Biochemist: The target is the PAH domain of human paired amphipathic helix protein Sin3a: SKHGGGTESLFFDKVRKALRSAEAYENFLRCLVIFNQEVISRAELVQLVSPFLGKFPELFNWFKNFLGYK

The starting antibody Fv, numbered sequentially along each chain, is: VH: QVQLQQSGPRLVRPSQTLSLTCAISGDSVSSTGSAWSWIRQSPSRGLEWLGRTLLRKGWYDDYAVSVKSRITVNPDTSRNQFTLQLNSVTPEDTALYYCARSYSTDDSGTYAFDYWGQGTLVTVSS VL: QSALTQPASVSGSPGQSITISCTGTSSNIGGFNFISWYQQHPDKAPKVLLYEVSTRASGVSSRFSGSKSGNTASLTISGLQAEDQADYHCSSLDLGLQIVFGGGTKLTVL

Predicted complex (target, then binder):
């Protein structure tokens, strides 16, 4: 949820602002959608989002920790 | 050993639908480690990925932007095959068509094509 | 035309090393490591040589190696042999889960 107190909501807002492109943000979200559909693995998801988050280490590390990825 | 055997007509008239079939042995079209693609090759465009289908939670399809309004890739689990339908063809769709498998490990994804069919040269001519 | 740029032709003599380049953008070669190389002899289907930049497919000679720097991936063939005469294609994942290929390079062994 993006309301009320979710650190997840704050994360997504920061990503949207950091990417500065609606198209880039939608492509980032598509990666999450296909991960939730089990089309890709957790490791693959981390690789696919790297072009979006790789320039923002704090956001990328948060995302990896949120996924439980090492 | 995985083998991909293609079939389908070699001559198609403009505006008709090109249909090709890829029969799979040594693997299953529903294998969760695999994805199934169509790729074509022409002198003017080289190799061109057209689309894929794969099974995870459900069937997932992904198509090249250039053809996504005209293409369908369909799995057939009962016959262990998958098909290409490309609608409204023009002479620019004349090419050597391949089916191909890509295989995933936990870290690699399904983006490299390790088995290919024999190729079917399709001519679109009036 | 091709999303990835390869030289049209490259030549070398038996025993030499040659390198084939594949240049894209930050949306493909620069952004992802899902990069593959294929060898294609006349009238044959392509055969995967390398995937994920530098990992050799099963049965592929160690004379084939791969790397990337920035937006350019490279295939190097050492100890060139007559049987290496073929077309070589690179591919990469592109944004939007698209898969793109280079235009191909004809290698001639003289």
């Amino acid at each position: 949820s993006k309301h009320g107190g979710g650190t997840e909501s704050l994360f997504f807002d920061k990503v949207r602002k950091a990417l500065r492109s609606a198209e880039a943000y939608e492509n980032f979200l598509r990666c999450l959608v296909i991960f939730n559909q089990e089309v890709i693995s957790r490791a693959e998801l981390v690789q696919l989002v790297s072009p979006f988050l790789g320039k923002f280490p704090e956001l990328f590390n948060w995302f990896k920790n949120f996924l439980g990825y090492k | 050993q995985v083998q991909l055997q293609q079939s389908g007509p070699r001559l198609v008239r403009p505006s008709q639908t090109l249909s090709l079939t890829c029969a799979i042995s040594g693997d299953s079209v529903s294998s969760t480690g695999s994805a199934w693609s169509w790729i074509r090759q022409s002198p003017s465009r080289g190799l061109e990925w057209l689309g894929r289908t794969l099974l995870r939670k459900g069937w997932y399809d992904d198509y090249a932007v250039s053809v996504k309004s005209r293409i369908t890739v369909n799995p057939d689990t009962s016959r262990n095959q998958f098909t290409l339908q490309l609608n409204s063809v023009t002479p620019e769709d004349t090419a050597l068509y391949y089916c191909a498998r890509s295989y995933s490990t936990d870290d690699s994804g399904t983006y490299a094509f390790d088995y290919w069919g024999q190729g079917t040269l399709v001519t679109v001519s009036s | 035309q091709s999303a990835l740029t390869q030289p049209a032709s490259v030549s070398g003599s038996p025993g030499q090393s040659i390198t084939i380049s594949c240049t894209g953008t930050s949306s493909n070669i620069g952004g992802f490591n899902f990069i593959s190389w294929y060898q294609q002899h006349p009238d044959k289907a392509p055969k995967v040589l390398l995937y994920e930049v530098s990992t050799r497919a099963s049965g592929v000679s160690s004379r084939f190696s791969g790397s990337k720097s920035g937006n350019t991936a490279s295939l190097t063939i050492s100890g060139l042999q007559a049987e290496d005469q073929a077309d070589y294609h690179c591919s990469s994942l592109d944004l939007g889960l698209q898969i793109v290929f280079g235009g191909g390079t004809k290698l001639t062994v003289l």

Structural biologist: Every complex we discuss is a computed model, and every outcome is predicted from such models rather than measured.

Biochemist: With the starting design as the reference, how does a mutant with heavy Lys57Ala and light Phe32Met fare?

Structural biologist: It ranks lower. In the reference, heavy Lys57 in CDR-H2 lies against target Gln37 and Glu38, while light Phe32 in CDR-L1 covers target Leu48 and Pro51. Shortening the lysine and removing the ring could both cost contact, but the mutant cannot be placed reliably on the target.

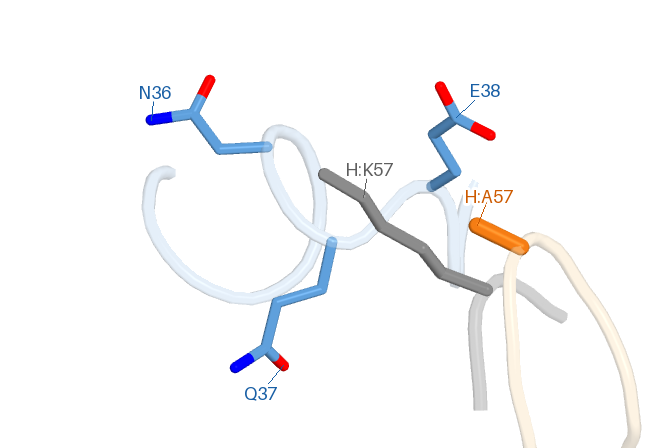
Heavy Lys57Ala near target Asn36, Gln37 and Glu38, with the old side chain gray, the new one orange and target residues blue. Here and below, any dashes link polar atoms that lie close in one sampled model; the description keeps to bonds found in a majority of the models.

Biochemist: What about heavy Asp106Trp with light Gly31Leu?

Structural biologist: That also ranks lower. Heavy Asp106 in CDR-H3 has no consistent target contact, and light Gly31 in CDR-L1 only grazes target Pro51. Both replacements add hydrophobic bulk that the loops may not accommodate, though the mutant's position is too uncertain to tell.

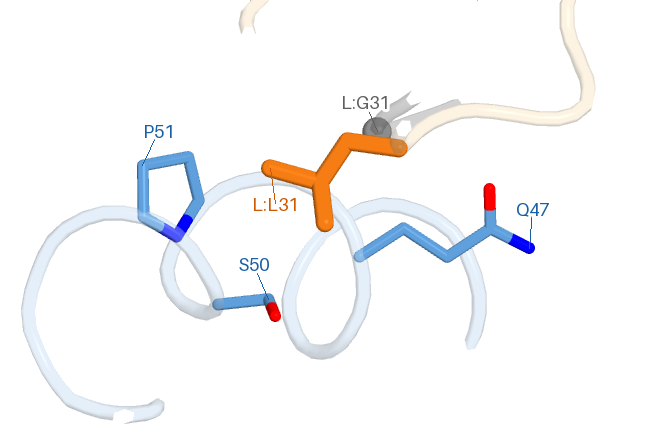
Light Gly31Leu near target Gln47, Ser50 and Pro51, with the old binder superimposed on the new pose.

Biochemist: And Lys57Asn, Gly109Lys and Tyr111Ile, all in the heavy chain?

Structural biologist: The trio ranks lower, with no dependable model of its contacts. In the reference's CDR-H3, Gly109 brushes target Glu44 and Tyr111 hydrogen-bonds to it. Isoleucine cannot make that bond, and asparagine has less reach than lysine along target Gln37 and Glu38, but no single mutation can be blamed.

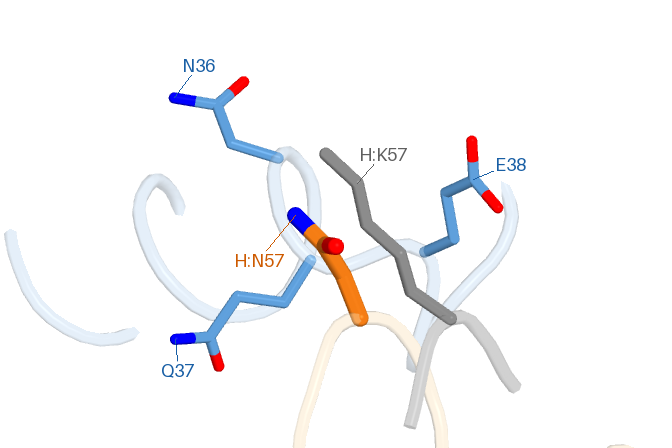
Heavy Lys57Asn beside target Asn36, Gln37 and Glu38.

Biochemist: How about heavy Tyr60Met and Asp107Leu with light Leu97Glu?

Structural biologist: Lower again. Heavy Tyr60 in CDR-H2 rests on target Ile34 and Val39, light Leu97 in CDR-L3 meets target Ile34 and Leu48, and heavy Asp107 skims target Ala43. The new contacts are uncertain, but putting a charged glutamate against that hydrophobic surface is a plausible cost.

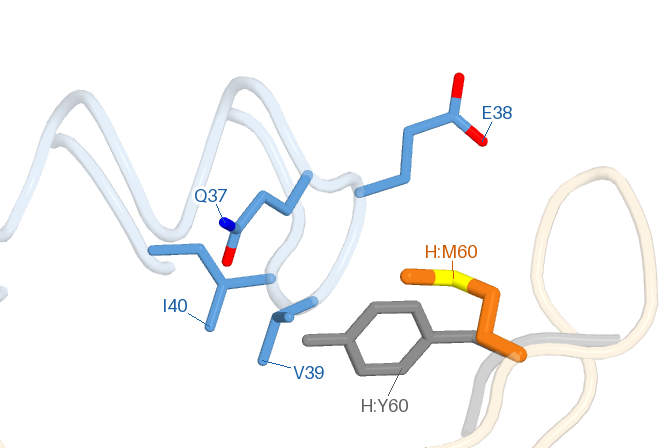
Heavy Tyr60Met near target Gln37, Glu38, Val39 and Ile40, with the old binder overlaid on the new pose.

Biochemist: What happens with heavy Asp106Leu and light Leu97Val?

Structural biologist: This pair ranks lower and finds no convincing placement. Valine is hydrophobic but shorter than leucine, so it may not span target Ile34 and Leu48. Heavy Asp106 has no regular contact to lose, although replacing it could affect its loop.

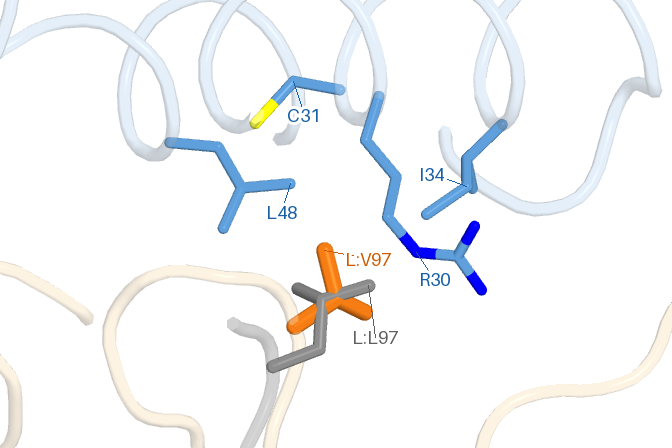
Light Leu97Val among target Arg30, Cys31, Ile34 and Leu48.

Biochemist: And heavy Tyr60Ile with light Phe32Met?

Structural biologist: It ranks lower, so the starting design remains the reference. Each mutation removes an aromatic ring, one from target Ile34 and Val39, the other from target Leu48 and Pro51. Broad rings may cover these patches better, but there is no trustworthy mutant geometry to confirm that.

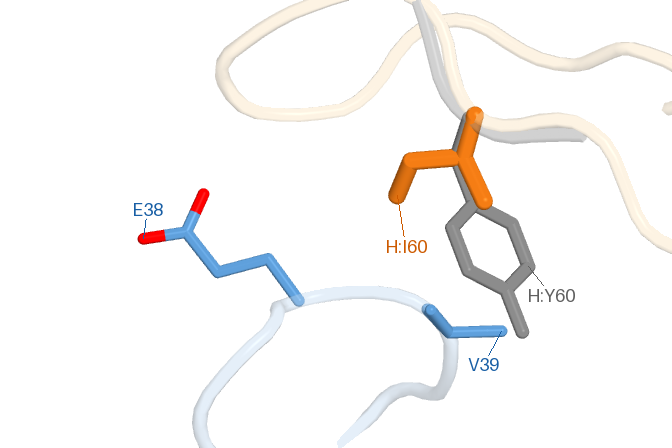
Heavy Tyr60Ile near target Glu38 and Val39, with the old binder superimposed on the new pose.

Biochemist: Where does heavy Lys57Asn with heavy Tyr111Arg land?

Structural biologist: Lower than the reference. Arginine could in principle pair with target Glu44 in place of the tyrosine's hydrogen bond, while asparagine may lose the lysine's contact with target Gln37 and Glu38. The complex is too poorly defined to show whether either happens.

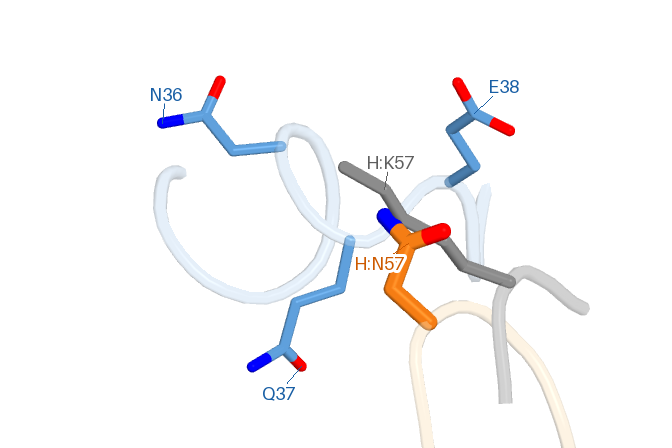
Heavy Lys57Asn with target Asn36, Gln37 and Glu38.

Biochemist: What about heavy Ser108Lys with light Phe32Tyr and Phe34Tyr?

Structural biologist: That ranks far higher and becomes the reference. Light Tyr32 keeps the ring against target Leu48 and Pro51 and adds a hydrogen bond to the Leu48 backbone. Light Tyr34 hydrogen-bonds to target Gln47, where phenylalanine simply leans on it. Tyrosine seems to suit this helix because polar groups lie beside hydrophobic ones. Heavy position 108 in CDR-H3 has no consistent contact before or after, but its contribution cannot be separated from theirs.

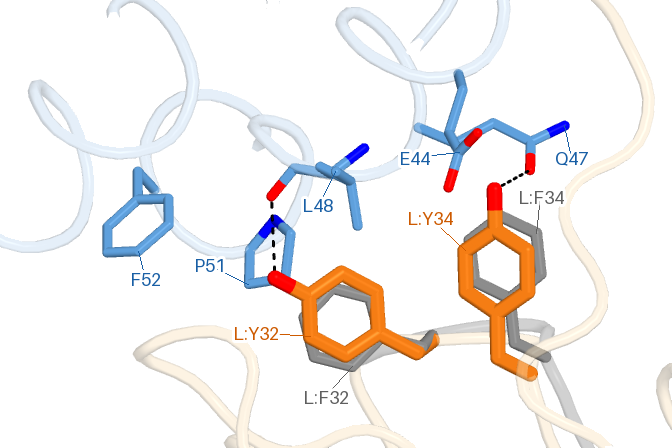
Light Phe32Tyr and Phe34Tyr with target Glu44, Gln47, Leu48, Pro51 and Phe52.

Biochemist: From there, how do heavy Tyr60Ser and light Gly31Tyr fare?

Structural biologist: They rank far lower, and no reliable arrangement emerges. Serine is probably too small and polar to replace the ring on target Ile34 and Val39. Tyrosine at light 31 might also crowd target Pro51, which the glycine only just reaches.

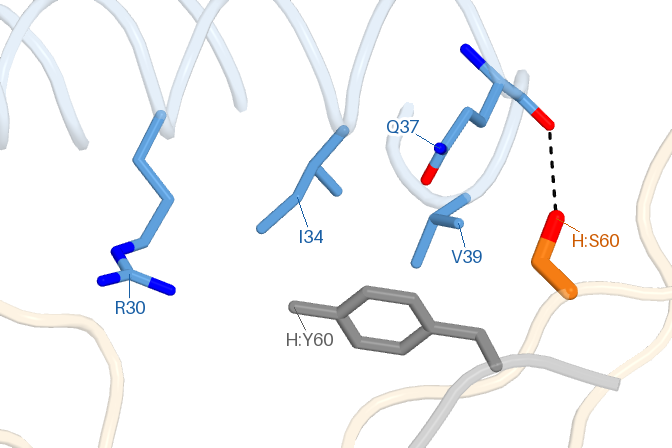
Heavy Tyr60Ser with target Arg30, Ile34, Gln37 and Val39.

Biochemist: And heavy Tyr60Met with light Leu93Trp?

Structural biologist: Much lower as well. Heavy Met60 retains target Ile34 but exchanges Val39 for Gln37, and light Trp93 in CDR-L3 presses on target Leu48, which leucine merely brushes. Heavy Leu54 gains target Val39, and heavy Lys57 and Gly58 form backbone hydrogen bonds with target Gln37. However, light Tyr34 loses its bond to target Gln47, and light Leu97 leaves target Ile34 and Leu48. The new contacts apparently fail to repay those losses.

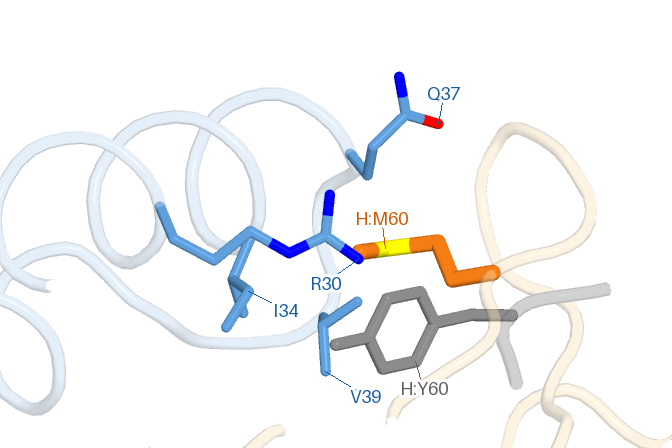
Heavy Tyr60Met with target Arg30, Ile34, Gln37 and Val39.

Biochemist: What do heavy Tyr111Met and light Tyr34Lys do?

Structural biologist: The mutant ranks far higher, and both mutations carry forward. Heavy Met111 gives up the hydrogen bond to target Glu44 and has no lasting contact, while light Lys34 trades its bond to target Gln47 for a glancing touch. Light Leu97 gains target Cys31 and loses Leu48. These contacts do not explain the rise.

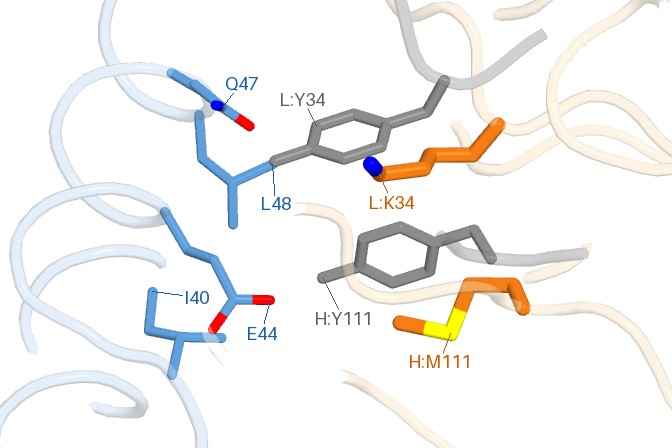
Light Tyr34Lys and heavy Tyr111Met with target Ile40, Glu44, Gln47 and Leu48.

Biochemist: How about heavy Gly33Asn with light Lys34Tyr?

Structural biologist: It ranks about level, so the reference stays. Heavy position 33 in CDR-H1 has no regular contact either way. Light Tyr34 and Leu97 both settle against target Leu48 and heavy Lys57 engages target Gln37, but light Leu95 loses target Phe52. Since lysine seems dispensable at light 34, heavy Met111 may account for the preceding rise.

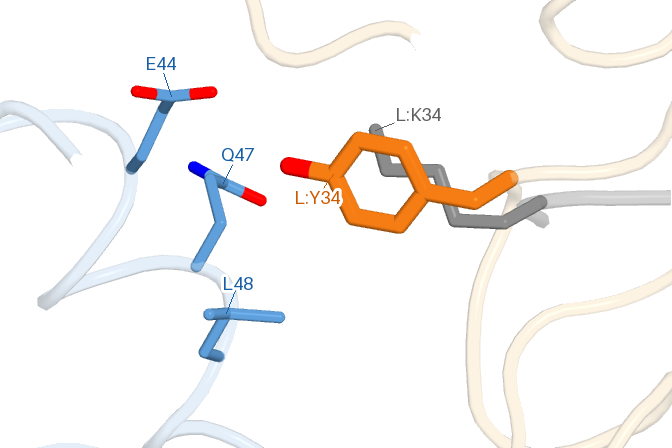
Light Lys34Tyr with target Glu44, Gln47 and Leu48.

Biochemist: And light Lys34Tyr paired with heavy Lys108Ser?

Structural biologist: That combination ranks far lower. Light Tyr34 hydrogen-bonds to target Gln47 and lies against Leu48. Heavy Ser108 skims target Glu44 and Gln47, whereas the lysine skims only Glu44. Heavy Lys57 and Tyr60 gain hydrogen bonds to the target's Asn36 backbone and Arg30, respectively, but light Leu97 loses target Arg30 and Cys31. That loss may matter here, as may removing a positive charge near Glu44.

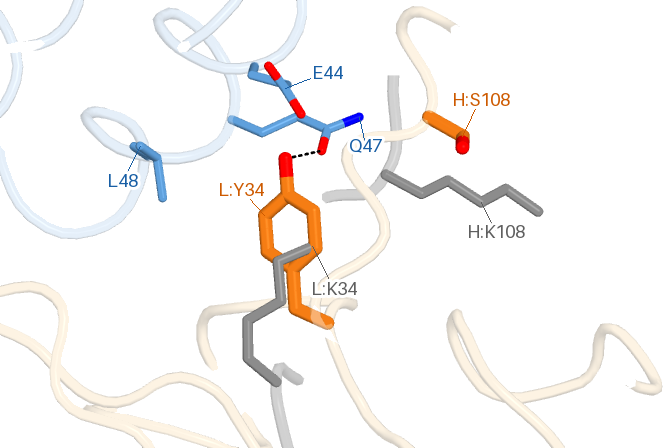
Light Lys34Tyr and heavy Lys108Ser with target Glu44, Gln47 and Leu48.

Biochemist: And light Lys34Tyr paired with light Gly31Ala?

Structural biologist: This one ranks higher and takes over as the reference. Light Tyr34 replaces the lysine's faint contact with a hydrogen bond to target Gln47 and rests on target Leu48, which light Leu97 also regains. Light Ala31, like glycine, only grazes target Pro51. Alanine may steady the loop by restricting its backbone, but it is never tested alone, and the outcome of Lys34Tyr varies with its partner mutation.

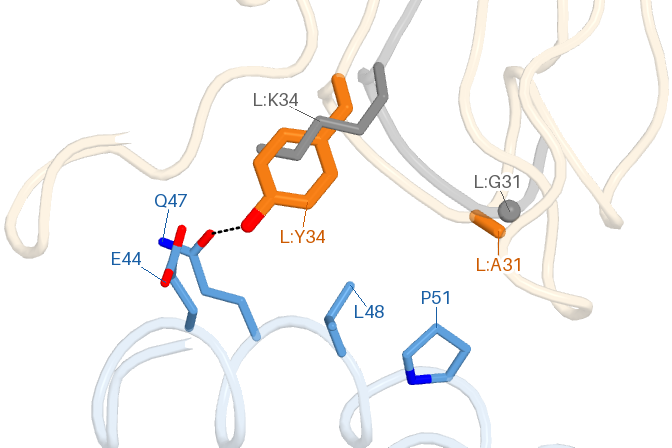
Light Lys34Tyr and Gly31Ala with target Glu44, Gln47, Leu48 and Pro51.

Biochemist: What comes of Ser31Asn, Lys108Ser and Ala112Tyr in the heavy chain?

Structural biologist: The rank is essentially unchanged, and none is kept. Heavy positions 31 and 112 have no persistent contact before or after. Heavy Lys108 has none in this reference either, while serine brushes target Glu44 and Gln47. Heavy Lys57 gains a hydrogen bond to the target's Asn36 backbone, and the heavy Asp107 backbone gains one to target Ser41. These may compensate, or the lysine may matter less in this setting.

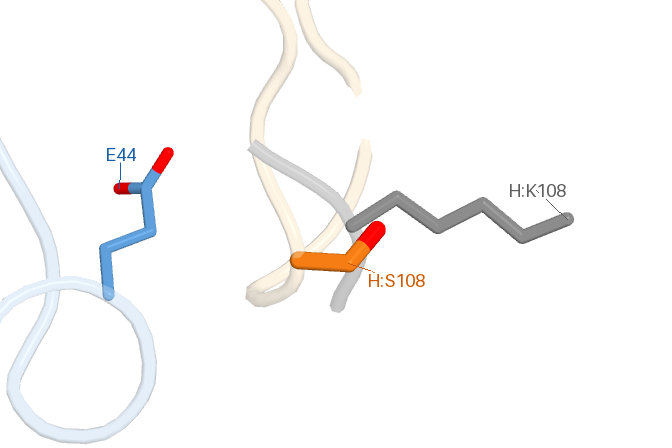
Heavy Lys108Ser beside target Glu44.

Biochemist: How about heavy Ser104Tyr and Asp107Ser with light Thr55Lys?

Structural biologist: It roughly ties with the reference, which stays. Heavy Tyr104 reaches target Val39, where serine only skims target Glu44. Heavy 107 and light 55, in CDR-L2, lack consistent contacts in both designs. Heavy Arg56, Lys57 and Asp106 add hydrogen bonds to the target's Glu38 backbone, Asn36 backbone and Ser41, respectively. Such bonds may gain little because they replace bonds to water.

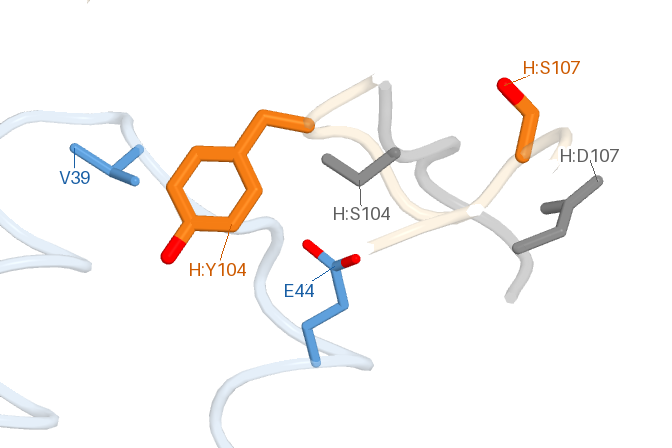
Heavy Ser104Tyr and Asp107Ser with target Val39 and Glu44.

Biochemist: And heavy Lys57Asp with light Leu97Val?

Structural biologist: The pair ranks far lower and cannot be positioned with confidence. In the reference, heavy Lys57 shares a backbone-to-backbone hydrogen bond with target Gln37 and lies along Glu38, which could repel aspartate. Light Leu97 fits among target Arg30, Cys31, Ile34 and Leu48, a site valine may underfill. Either mutation could be responsible.

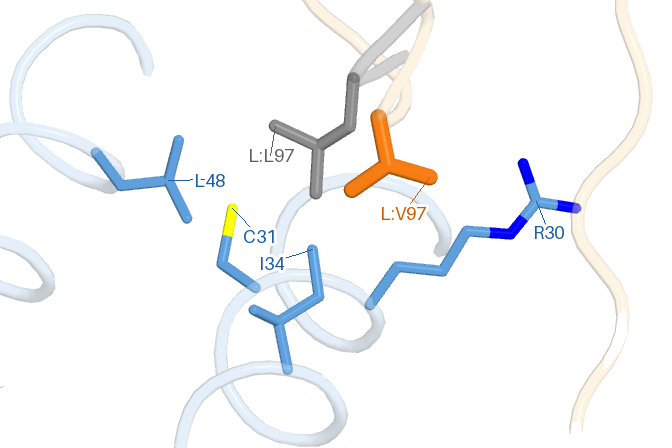
Light Leu97Val with target Arg30, Cys31, Ile34 and Leu48.

Biochemist: Which design ranks highest overall?

Structural biologist: The one carrying heavy Ser108Lys and Tyr111Met with light Gly31Ala, Phe32Tyr and Phe34Tyr. It ranks far higher than the start, and its interface is predicted with confidence. Its sequence is: VH: QVQLQQSGPRLVRPSQTLSLTCAISGDSVSSTGSAWSWIRQSPSRGLEWLGRTLLRKGWYDDYAVSVKSRITVNPDTSRNQFTLQLNSVTPEDTALYYCARSYSTDDKGTMAFDYWGQGTLVTVSS VL: QSALTQPASVSGSPGQSITISCTGTSSNIGAYNYISWYQQHPDKAPKVLLYEVSTRASGVSSRFSGSKSGNTASLTISGLQAEDQADYHCSSLDLGLQIVFGGGTKLTVL

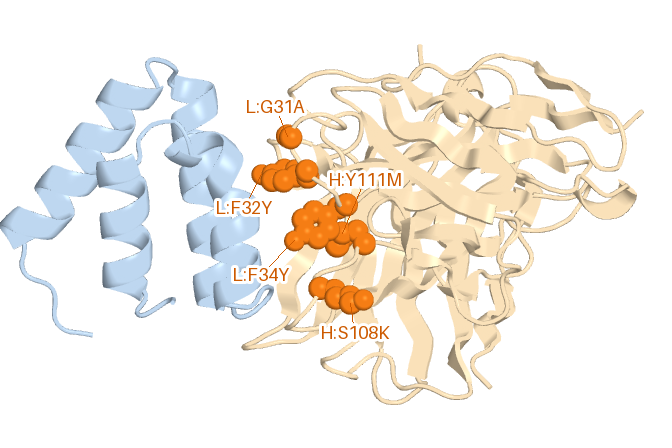
The whole final complex, with the target pale blue, the binder pale orange and side chains that differ from the start as orange spheres.

Biochemist: So what does this target want from a binder?

Structural biologist: The predictions favor hydrophobic cover of its helices, with hydrogen bonds alongside. In the light chain, that means Leu97 against target Arg30, Cys31, Ile34 and Leu48, Leu95 on target Pro51 and Phe52, and tyrosines at 32 and 34 bonding to the target's Leu48 backbone and Gln47, although lysine can serve at 34. In the heavy chain, they favor aromatic Tyr60 over target Ile34 and Val39, Leu54 on Val39, and long, positive Arg56 and Lys57 around target Glu38, with the Asp106 backbone bonding to target Ser41. Heavy Lys108 and Met111 accompany large rises without clear contacts to explain them.

The predictions argue against shortening heavy Lys57, removing the ring at heavy 60 or light 32, shrinking or charging light Leu97, and putting large side chains at light 31 or 93, though all of that evidence comes from combined mutations. Extra hydrogen bonds alone are no assurance of stronger predicted binding.